# Designing a minibinder for an Oscillibacter isochorismatase family protein

This site poses a problem of mixed chemistry. It offers a strand whose backbone can accept a partner, nonpolar side chains that can be covered, and a helix bearing polar and charged groups. A binder has to shield the greasy surfaces from water without leaving polar atoms stranded.

The target is an isochorismatase family protein from Oscillibacter, possibly a single domain of it: MTKPFRNTLLIVDVQKEFLTDTTRDRVPEIQKLLETGRYDYCILTYYKNTPQTPLYNRLHCYSGLDACSDSLLIHPPVGLLTVIEEKTTYALPHQDLSRLVGQCSHIDLVGFDTDACVLASAIALFDEGYDFDVLGEYCASTNGRDYHEAGMKIINRVLARQLEPECQGSGPAFTPTR

The starting design is a 68-residue minibinder: MEVYNNIRPEEPISEEEFEKLKKQGFKDLGIPAEFLERNNLEVKEVEPERDPETGKIVEINIKWVEKD

The predicted pose of the binder on its target:
């Protein structure tokens, strides 16, 4: 049976509490991406910080205590099915992720932070066998460009789609690839 | 979980057509039935937008929430 959502954009934590000089320029680019008409389903997550979260009590980060759906910086176009989901974790818990993306044929993943919530979400999608790509040009890190690049290195090494090798000729001769 | 659906009919619809859709619960209007069942969703808010000259509905904004 064909899954009903052909192309989904999962936008992680693009919210005012995570605007910095290294993240803000991605907001209009993500908005333009969404407005291309490529997607038939959009999911916006936002991080809600609380005294019970590890962000608060382990990392002593206090951003996002007042976060709510009004914190979101992306405004989906008319006619696009949109879900807004609050989370208190880097990735959505497994049950919540399955409820939101279980009917998706393909998922593009964008947002903040490349090296934290985006990475965790990519791992969660990978572990559950979803068809996805992380669009690095639409990701950023509040920790700076170096951490964004580190996040993308890990994603590209361990999670990125690999092309299947072409069939080789008959015989044992093998030309090394570069 | 909050789900938003926006429906723009190809032609503006009458109040009678809108009331029929409302009685049917706006099902199969851009949200697959399996998605609604899987997430236990029901209509929370419906906001029609009307052409001020004709009064016909040109857009329907729907907010869905989890049941109970």
């Amino acid at each position: 049976m064909t899954k009903p959502f052909r192309n989904t954009l999962l936008i992680v934590d693009v919210q005012k509490e995570f605007l910095t000089d290294t993240t803000r320029d991605r907001v209009p680019e993500i908005q333009k991406l969404l407005e291309t008409g490529r997607y038939d389903y959009c999911i916006l997550t936002y991080y809600k910080n609380t005294p019970q979260t590890p962000l608060y009590n382990r990392l002593h980060c206090y951003s996002g205590l007042d976060a709510c759906s009004d914190s979101l910086l992306i405004h989906p176009p008319v006619g696009l099915l949109t879900v807004i989901e609050e989370k208190t974790t880097y990735a959505l818990p497994h049950q919540d992720l399955s409820r939101l993306v279980g009917q998706c044929s393909h998922i593009d993943l964008v947002g903040f932070d490349t090296d934290a919530c985006v990475l965790a979400s990519a791992i969660a999608l990978f572990d559950e066998g979803y068809d996805f790509d992380v669009l690095g040009e639409y990701c950023a890190s509040t920790n700076g460009r170096d951490y964004h690049e580190a996040g993308m290195k890990i994603i590209n090494r361990v999670l990125a789609r690999q092309l299947e090798p072409e069939c080789q000729g008959s015989g044992p001769a093998f030309t090394p690839t570069r | 979980m909050e789900v938003y659906n926006n429906i723009r009919p190809e032609e503006p619809i009458s109040e009678e057509e809108f009331e029929k859709l409302k009685k049917q619960g706006f099902k199969d209007l851009g949200i697959p039935a399996e998605f609604l069942e899987r997430n236990n969703l029901e209509v929370k808010e419906v906001e029609p937008e009307r052409d001020p000259e004709t009064g016909k509905i040109v857009e329907i904004n729907i907010k869905w929430v989890e049941k109970d």

All outcomes here are predictions drawn from modeled target–binder complexes, not measurements.

At the start, the binder's first strand pairs with the target's, E2 and Y4 making backbone hydrogen bonds to target I84 and T82. The binder's second helix and nearby loops meet target F5, Y41 and the region around R99. Each mutant is built on the current lead and compared with it. Mutations are always in the binder.

## M1→Y and N6→F

Would this mutant be preferred over the starting design? No, the start is predicted to bind better. M1, at the binder's tip, rests on target V83 and L100, while N6 in the first strand lies against target V78 and G79. With rings at both positions, the mutant has no reliable placement. Either could be crowding the interface.

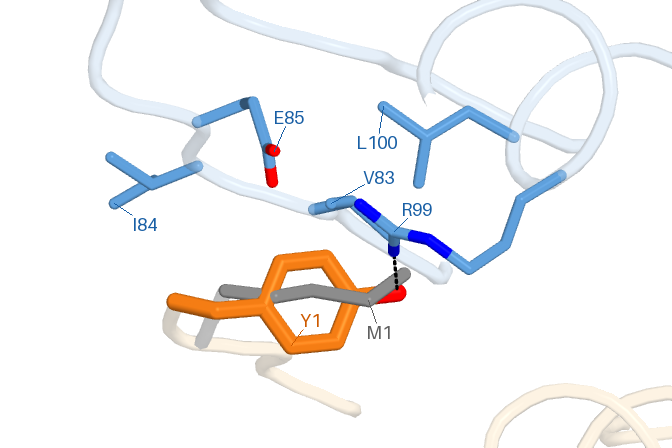
M1→Y near target V83, L100 and neighbors, with the old side chain in gray, the new one in orange and target residues in blue. Only one of the repeated predictions is pictured each time, with dashes for its possible hydrogen bonds; a bond that most other predictions lack is treated as absent in the text.

## E34→H and F35→S

Does this pair sacrifice binding strength? Yes, predicted strength falls. In the second helix, E34 only grazes target Q103, but F35 lies against target F5 and Y41. The mutant's position is uncertain. Trading a large nonpolar ring for a small polar serine is the likelier cause, though the two mutations are not separated.

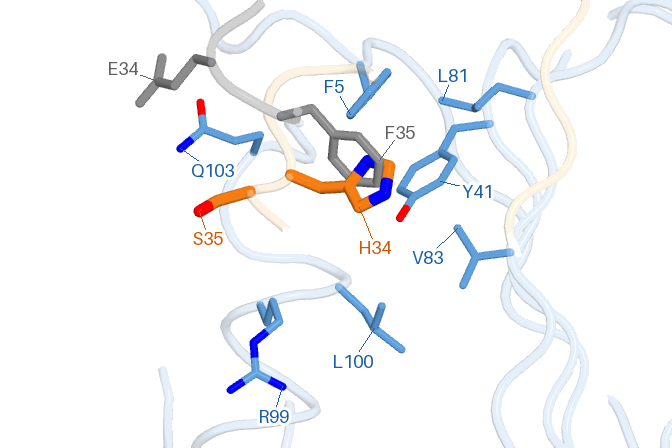
F35→S and E34→H with target F5, Y41, L81, V83 and Q103.

## V3→F and E34→P

Does this mutant hold the target as well as before? No, its modeled grip is weaker. V3 sits in the first strand against target V83, and E34 is at the interface's fringe. No dependable binding arrangement emerges. Phenylalanine may be too bulky for valine's place, or proline may disturb the second helix.

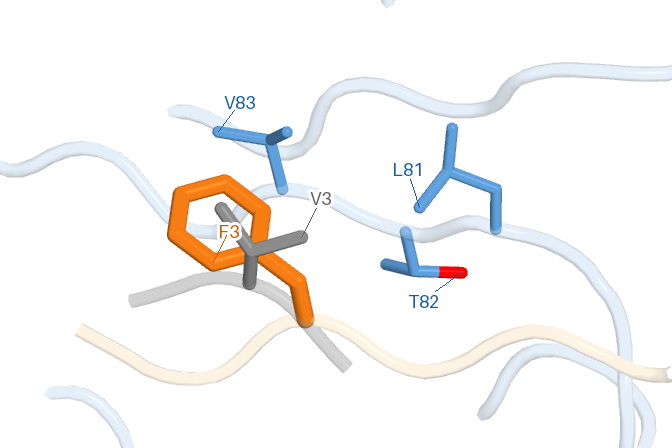
V3→F beside target L81, T82 and V83.

## Y4→E and F35→M

Do these mutations strengthen the hold? No, predicted binding stays roughly where it was. E4 gives up tyrosine's contact with target I84 but retains the backbone hydrogen bond to T82. M35 still reaches target F5 and Y41, suggesting that a flexible nonpolar chain can stand in for the ring.

Elsewhere, binder N5 and E59 gain contacts with target L81 and V78 respectively, while binder R38 loses its packing against Q103. The starting design remains the current lead.

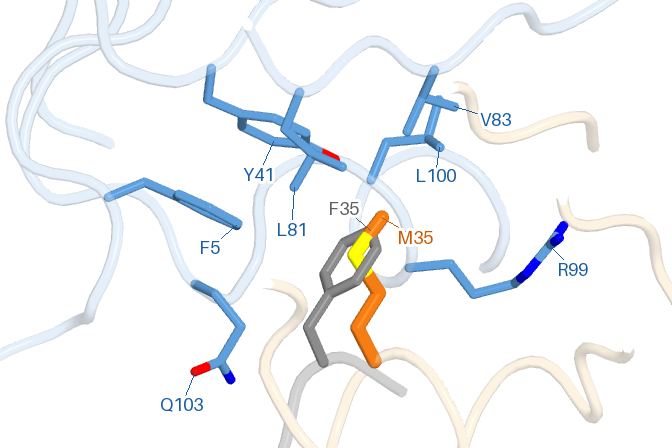
F35→M among target F5, Y41, L81 and V83.

## R38→S and E59→F

Does binding survive this pair intact? No, it is expected to weaken. R38, in the second helix, hydrogen-bonds to target S98 and leans on Q103. E59, in the third strand, brushes target V78. The mutant cannot be placed with confidence, and this comparison alone cannot say which mutation is responsible.

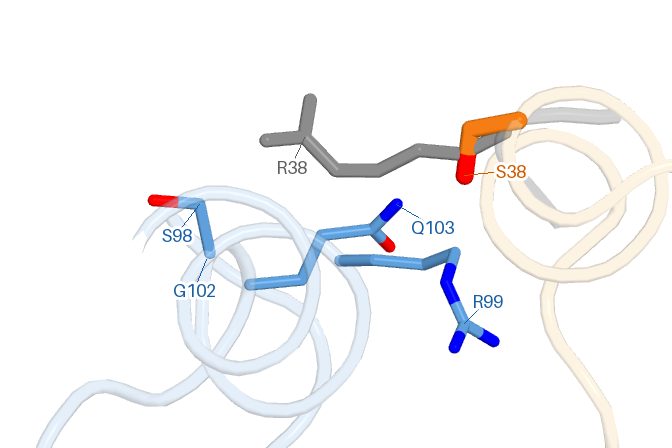
R38→S near target S98, R99 and Q103.

## M1→Y and R38→L

Would this mutant be preferred over the current lead? No, the lead has the better predicted binding. A ring replaces the methionine against target V83 and L100, and leucine cannot supply R38's side-chain hydrogen bonding. The modeled position is again unreliable, so neither explanation can be checked against new contacts.

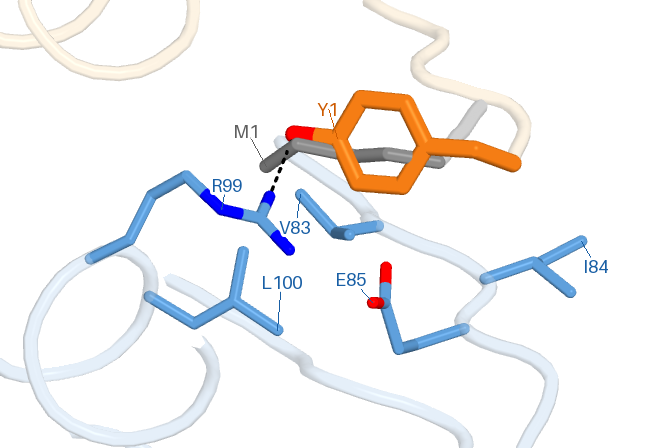
M1→Y with target V83, I84, E85, R99 and L100.

## R38→S

Does this mutation alone sacrifice binding strength? No, predicted strength improves. Serine loses the hydrogen bond to target S98 and only skims Q103, so the contacts do not explain the gain. Possibly it helps to remove a long, positive side chain from beside target R99.

The earlier setback with R38→S now points to E59→F, or to the combination. This mutant becomes the current lead.

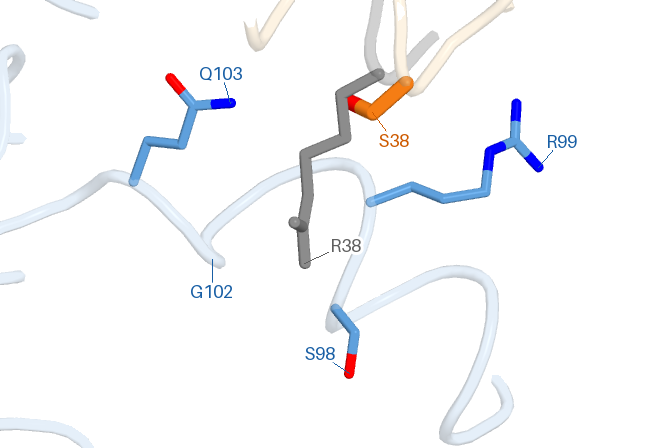
R38→S alongside target S98, R99, G102 and Q103.

## M1→L and Y4→V

Does this mutant still hold on as well? No, it is predicted to hold far less well. The lead's M1 touches target V83 and L100, and its Y4 covers I84; the mutant finds no convincing placement. Since glutamate was tolerated at position 4 alongside F35→M, losing tyrosine's ring is an incomplete explanation. Branched leucine may fit poorly where unbranched methionine sits, though valine could also contribute.

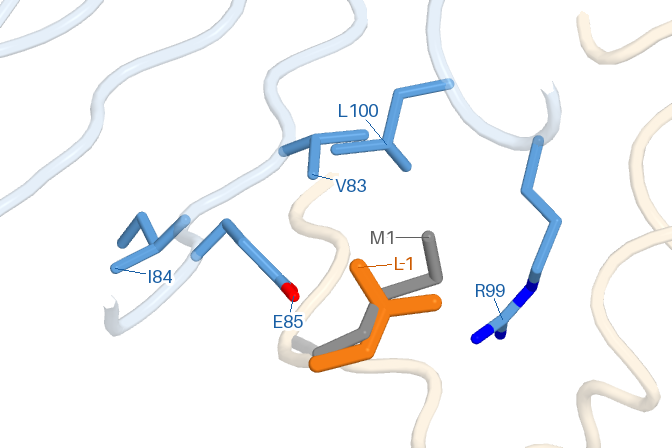
M1→L near target V83, I84 and L100.

## I7→V and N39→F

Do these mutations strengthen the hold? Yes, predicted binding is far stronger. N39, in the loop after the second helix, hydrogen-bonds to target R99, including its backbone. F39 exchanges that bonding for packing against R99 and L100, and binder F35 now also reaches target L81 and V83. In the first strand, V7 just brushes target V78, where I7 has no steady contact.

Arginine's long stem and flat head can both accommodate an aromatic ring, so F39 plausibly drives the gain, although it is not tested alone. Both mutations enter the current lead.

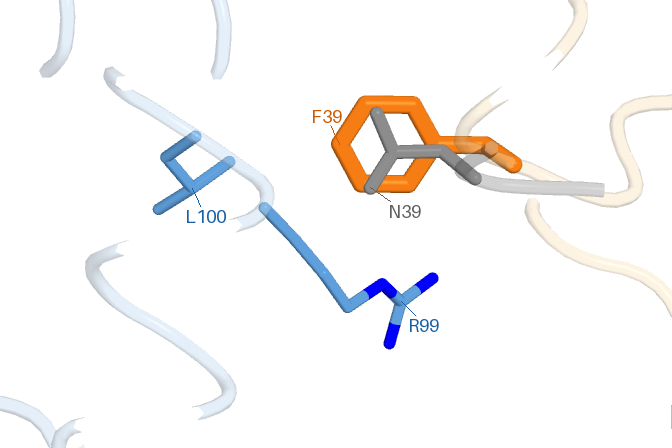
N39→F beside target R99 and L100.

## M1→Y

Does binding survive this single mutation intact? No, the prediction is far weaker. The lead's M1 rests on target V83, whereas the tyrosine mutant has no trustworthy placement. This isolates a mutation present in two earlier weakened pairs. Together with the leucine mutant, it suggests that the tip needs a slender, flexible side chain.

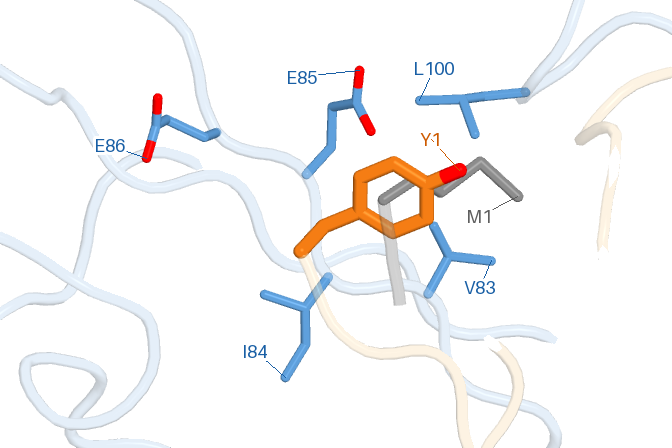
M1→Y laid onto the earlier design's pose, near target V83, I84 and L100.

## S38→Q and N61→H

Would this mutant be preferred over the current lead? Yes, it is predicted to bind better. S38 makes only glancing contact with target R99 and Q103, while the longer Q38 hydrogen-bonds to R99's backbone. In the third strand, H61 lightly touches target V78, where N61 has no steady partner. Binder Y4 gains target P76, and binder R8 loses V78.

A neutral amide that reaches the backbone without adding positive charge is a reasonable explanation, but H61 may share the credit. Both are carried forward.

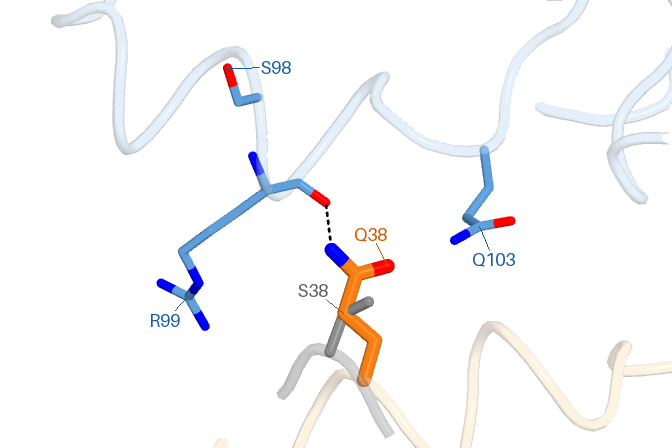
S38→Q with target S98, R99 and Q103.

## E19→K

Does this charge reversal sacrifice binding strength? No, predicted strength is preserved. Position 19 is in the first helix, and neither side chain makes steady contact with the target, which probably explains the indifference. The current lead keeps E19.

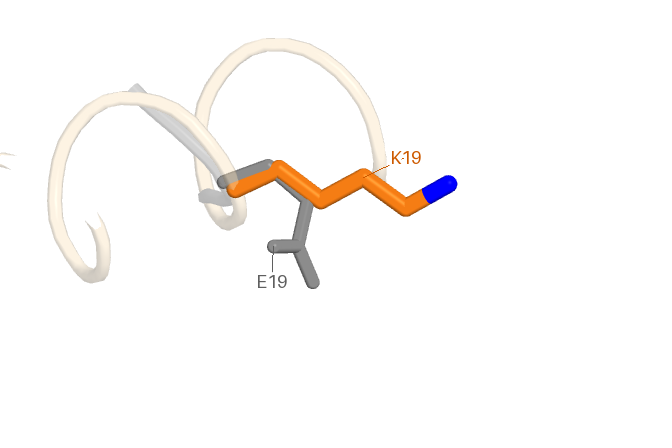
E19→K, with no target residue close enough to be drawn.

## F35→Y

Does this mutant hold the target as well as before? No, its computed hold is weaker. Y35 keeps target F5, Y41 and L81 and adds a hydrogen bond to Y41, but loses V83. Binder M1 and V3 gain target L100 and L81 respectively, while binder E59 loses V78. The new bond may not repay the cost of fitting a hydroxyl into a largely nonpolar patch.

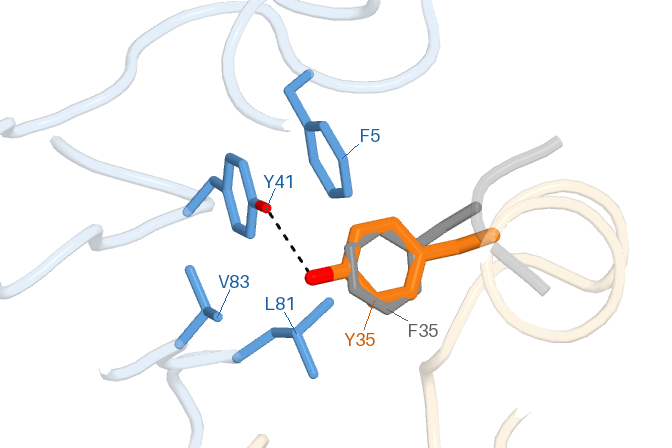
F35→Y among target F5, Y41, L81 and V83.

## E34→K and F39→I

Do these mutations strengthen the hold? No, predicted binding gets weaker. E34 lies against target P4, whereas K34 meets the target's own M1 and Q103. I39 barely reaches target R99 and L100, both covered by F39. Binder M1 gains L100, but binder Y4 loses P76 and F35 loses V83. Isoleucine probably lacks the ring's reach and flat face, though the charge reversal may also matter.

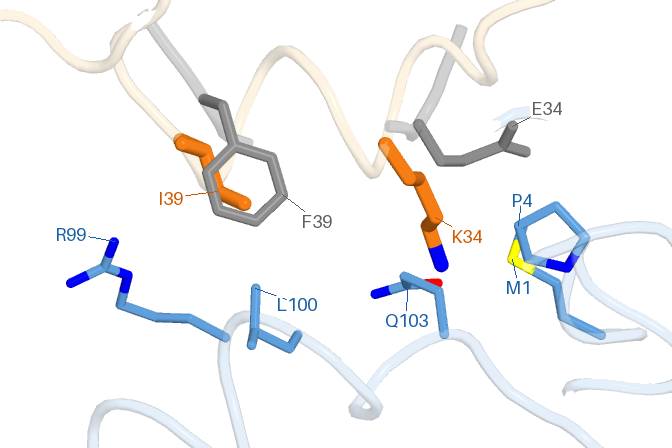
E34→K and F39→I near target M1, P4, R99, L100 and Q103.

## L21→M and W64→Y

Does binding survive this pair intact? Yes, it is expected to stay about the same. Neither position, in the first helix and third strand respectively, has a steady target contact before or after. Binder V3 loses its contact with target V83 at no evident net cost. Neither mutation is kept.

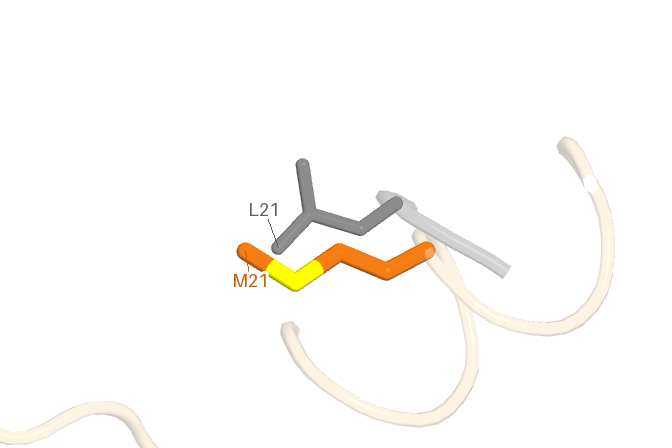
L21→M, with no target residue within drawing range.

## E19→K and A33→P

Would this mutant be preferred over the current lead? No, neither is predicted to bind better. Both positions stay clear of steady target contact. A33 is at the beginning of the second helix, where proline is generally easier to accommodate than in a helix's middle. The lead is unchanged.

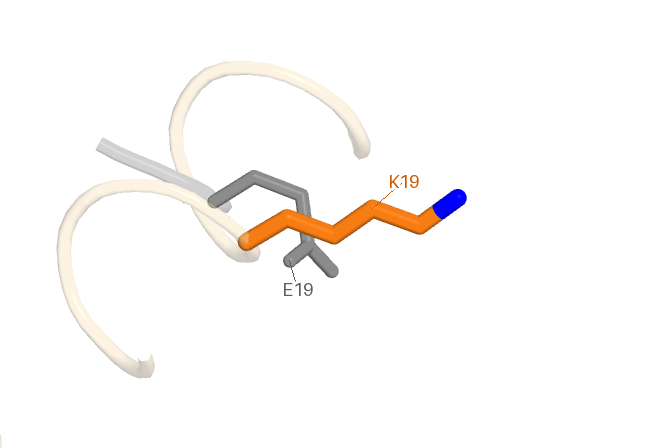
E19→K, too far from the target for any of its residues to be drawn.

## E2→D

Does this shortening sacrifice binding strength? Yes, predicted strength drops. Both residues make the same backbone hydrogen bond to target I84, so the contacts offer no explanation. Aspartate generally favors strands less than glutamate does, which could make the paired conformation more costly.

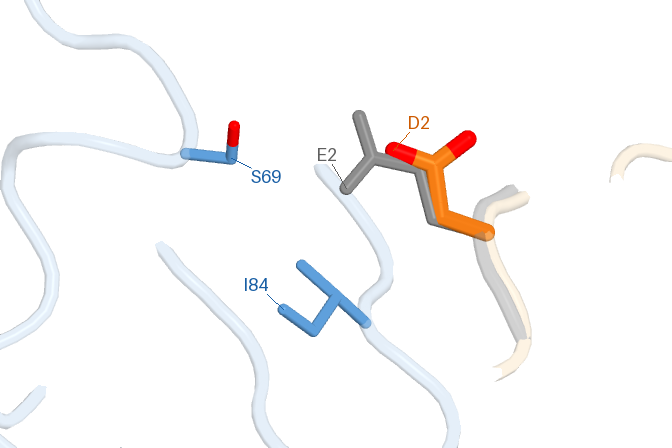
E2→D near target S69 and I84.

## E10→P and A33→P

Does this mutant still hold on as well? Yes, the modeled hold is about equal. Neither loop position 10 nor helix position 33 steadily contacts the target, with or without proline. Both prolines appear tolerated, but the current lead stays.

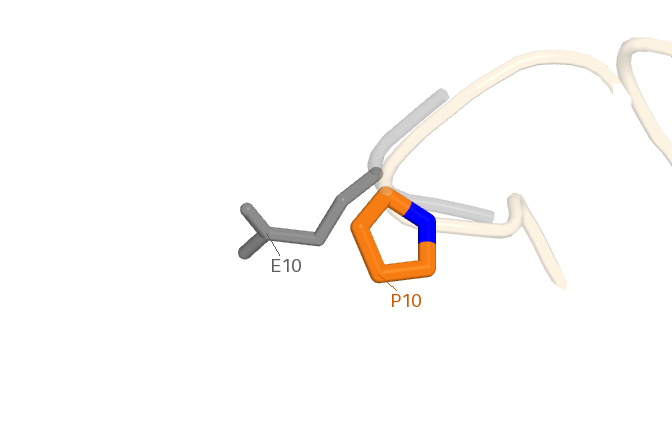
E10→P, with no target residue near enough to be shown.

## What this target wants from a binder

The best design overall carries I7→V, R38→Q (by way of serine), N39→F and N61→H. It is predicted to bind far better than the start, with a confidently modeled interface: MEVYNNVRPEEPISEEEFEKLKKQGFKDLGIPAEFLEQFNLEVKEVEPERDPETGKIVEIHIKWVEKD

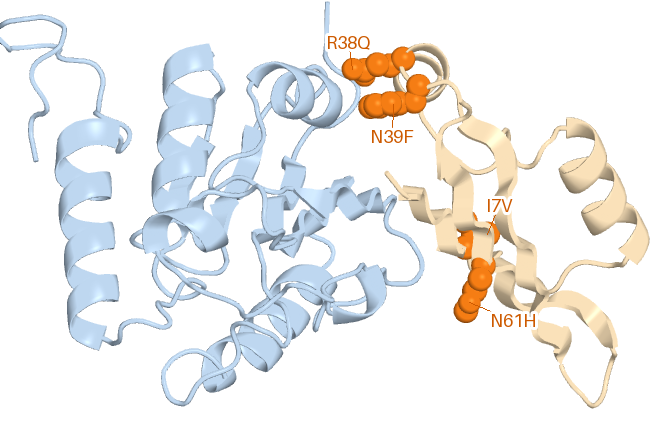
The final complex, with the target in pale blue, the binder in pale orange and side chains that differ from the start as orange spheres.

The predictions favor a paired first strand, with the backbones of binder E2, Y4 and N6 bonded to target I84, T82 and G79. They prefer glutamate to aspartate at position 2, and slender M1 against target V83.

They also favor broad nonpolar coverage: binder F35 over target F5, Y41, L81 and V83, and binder F39 against R99 and L100. Methionine appears tolerable at position 35, on the evidence of one double mutant. Position 38 does best with a neutral polar side chain, ultimately a glutamine reaching R99's backbone. Binder I31, P32 and the E66 salt bridge to target R99 support the interface but are never varied.

The predictions argue against tyrosine at positions 1 and 35, and against arginine at 38. Less certainly, because they come from paired mutations, they discourage leucine at 1, phenylalanine at 3 or 59, serine at 35 and isoleucine at 39. An extra hydrogen bond is no guarantee of a gain, and mutations with no target contact leave predicted binding about the same.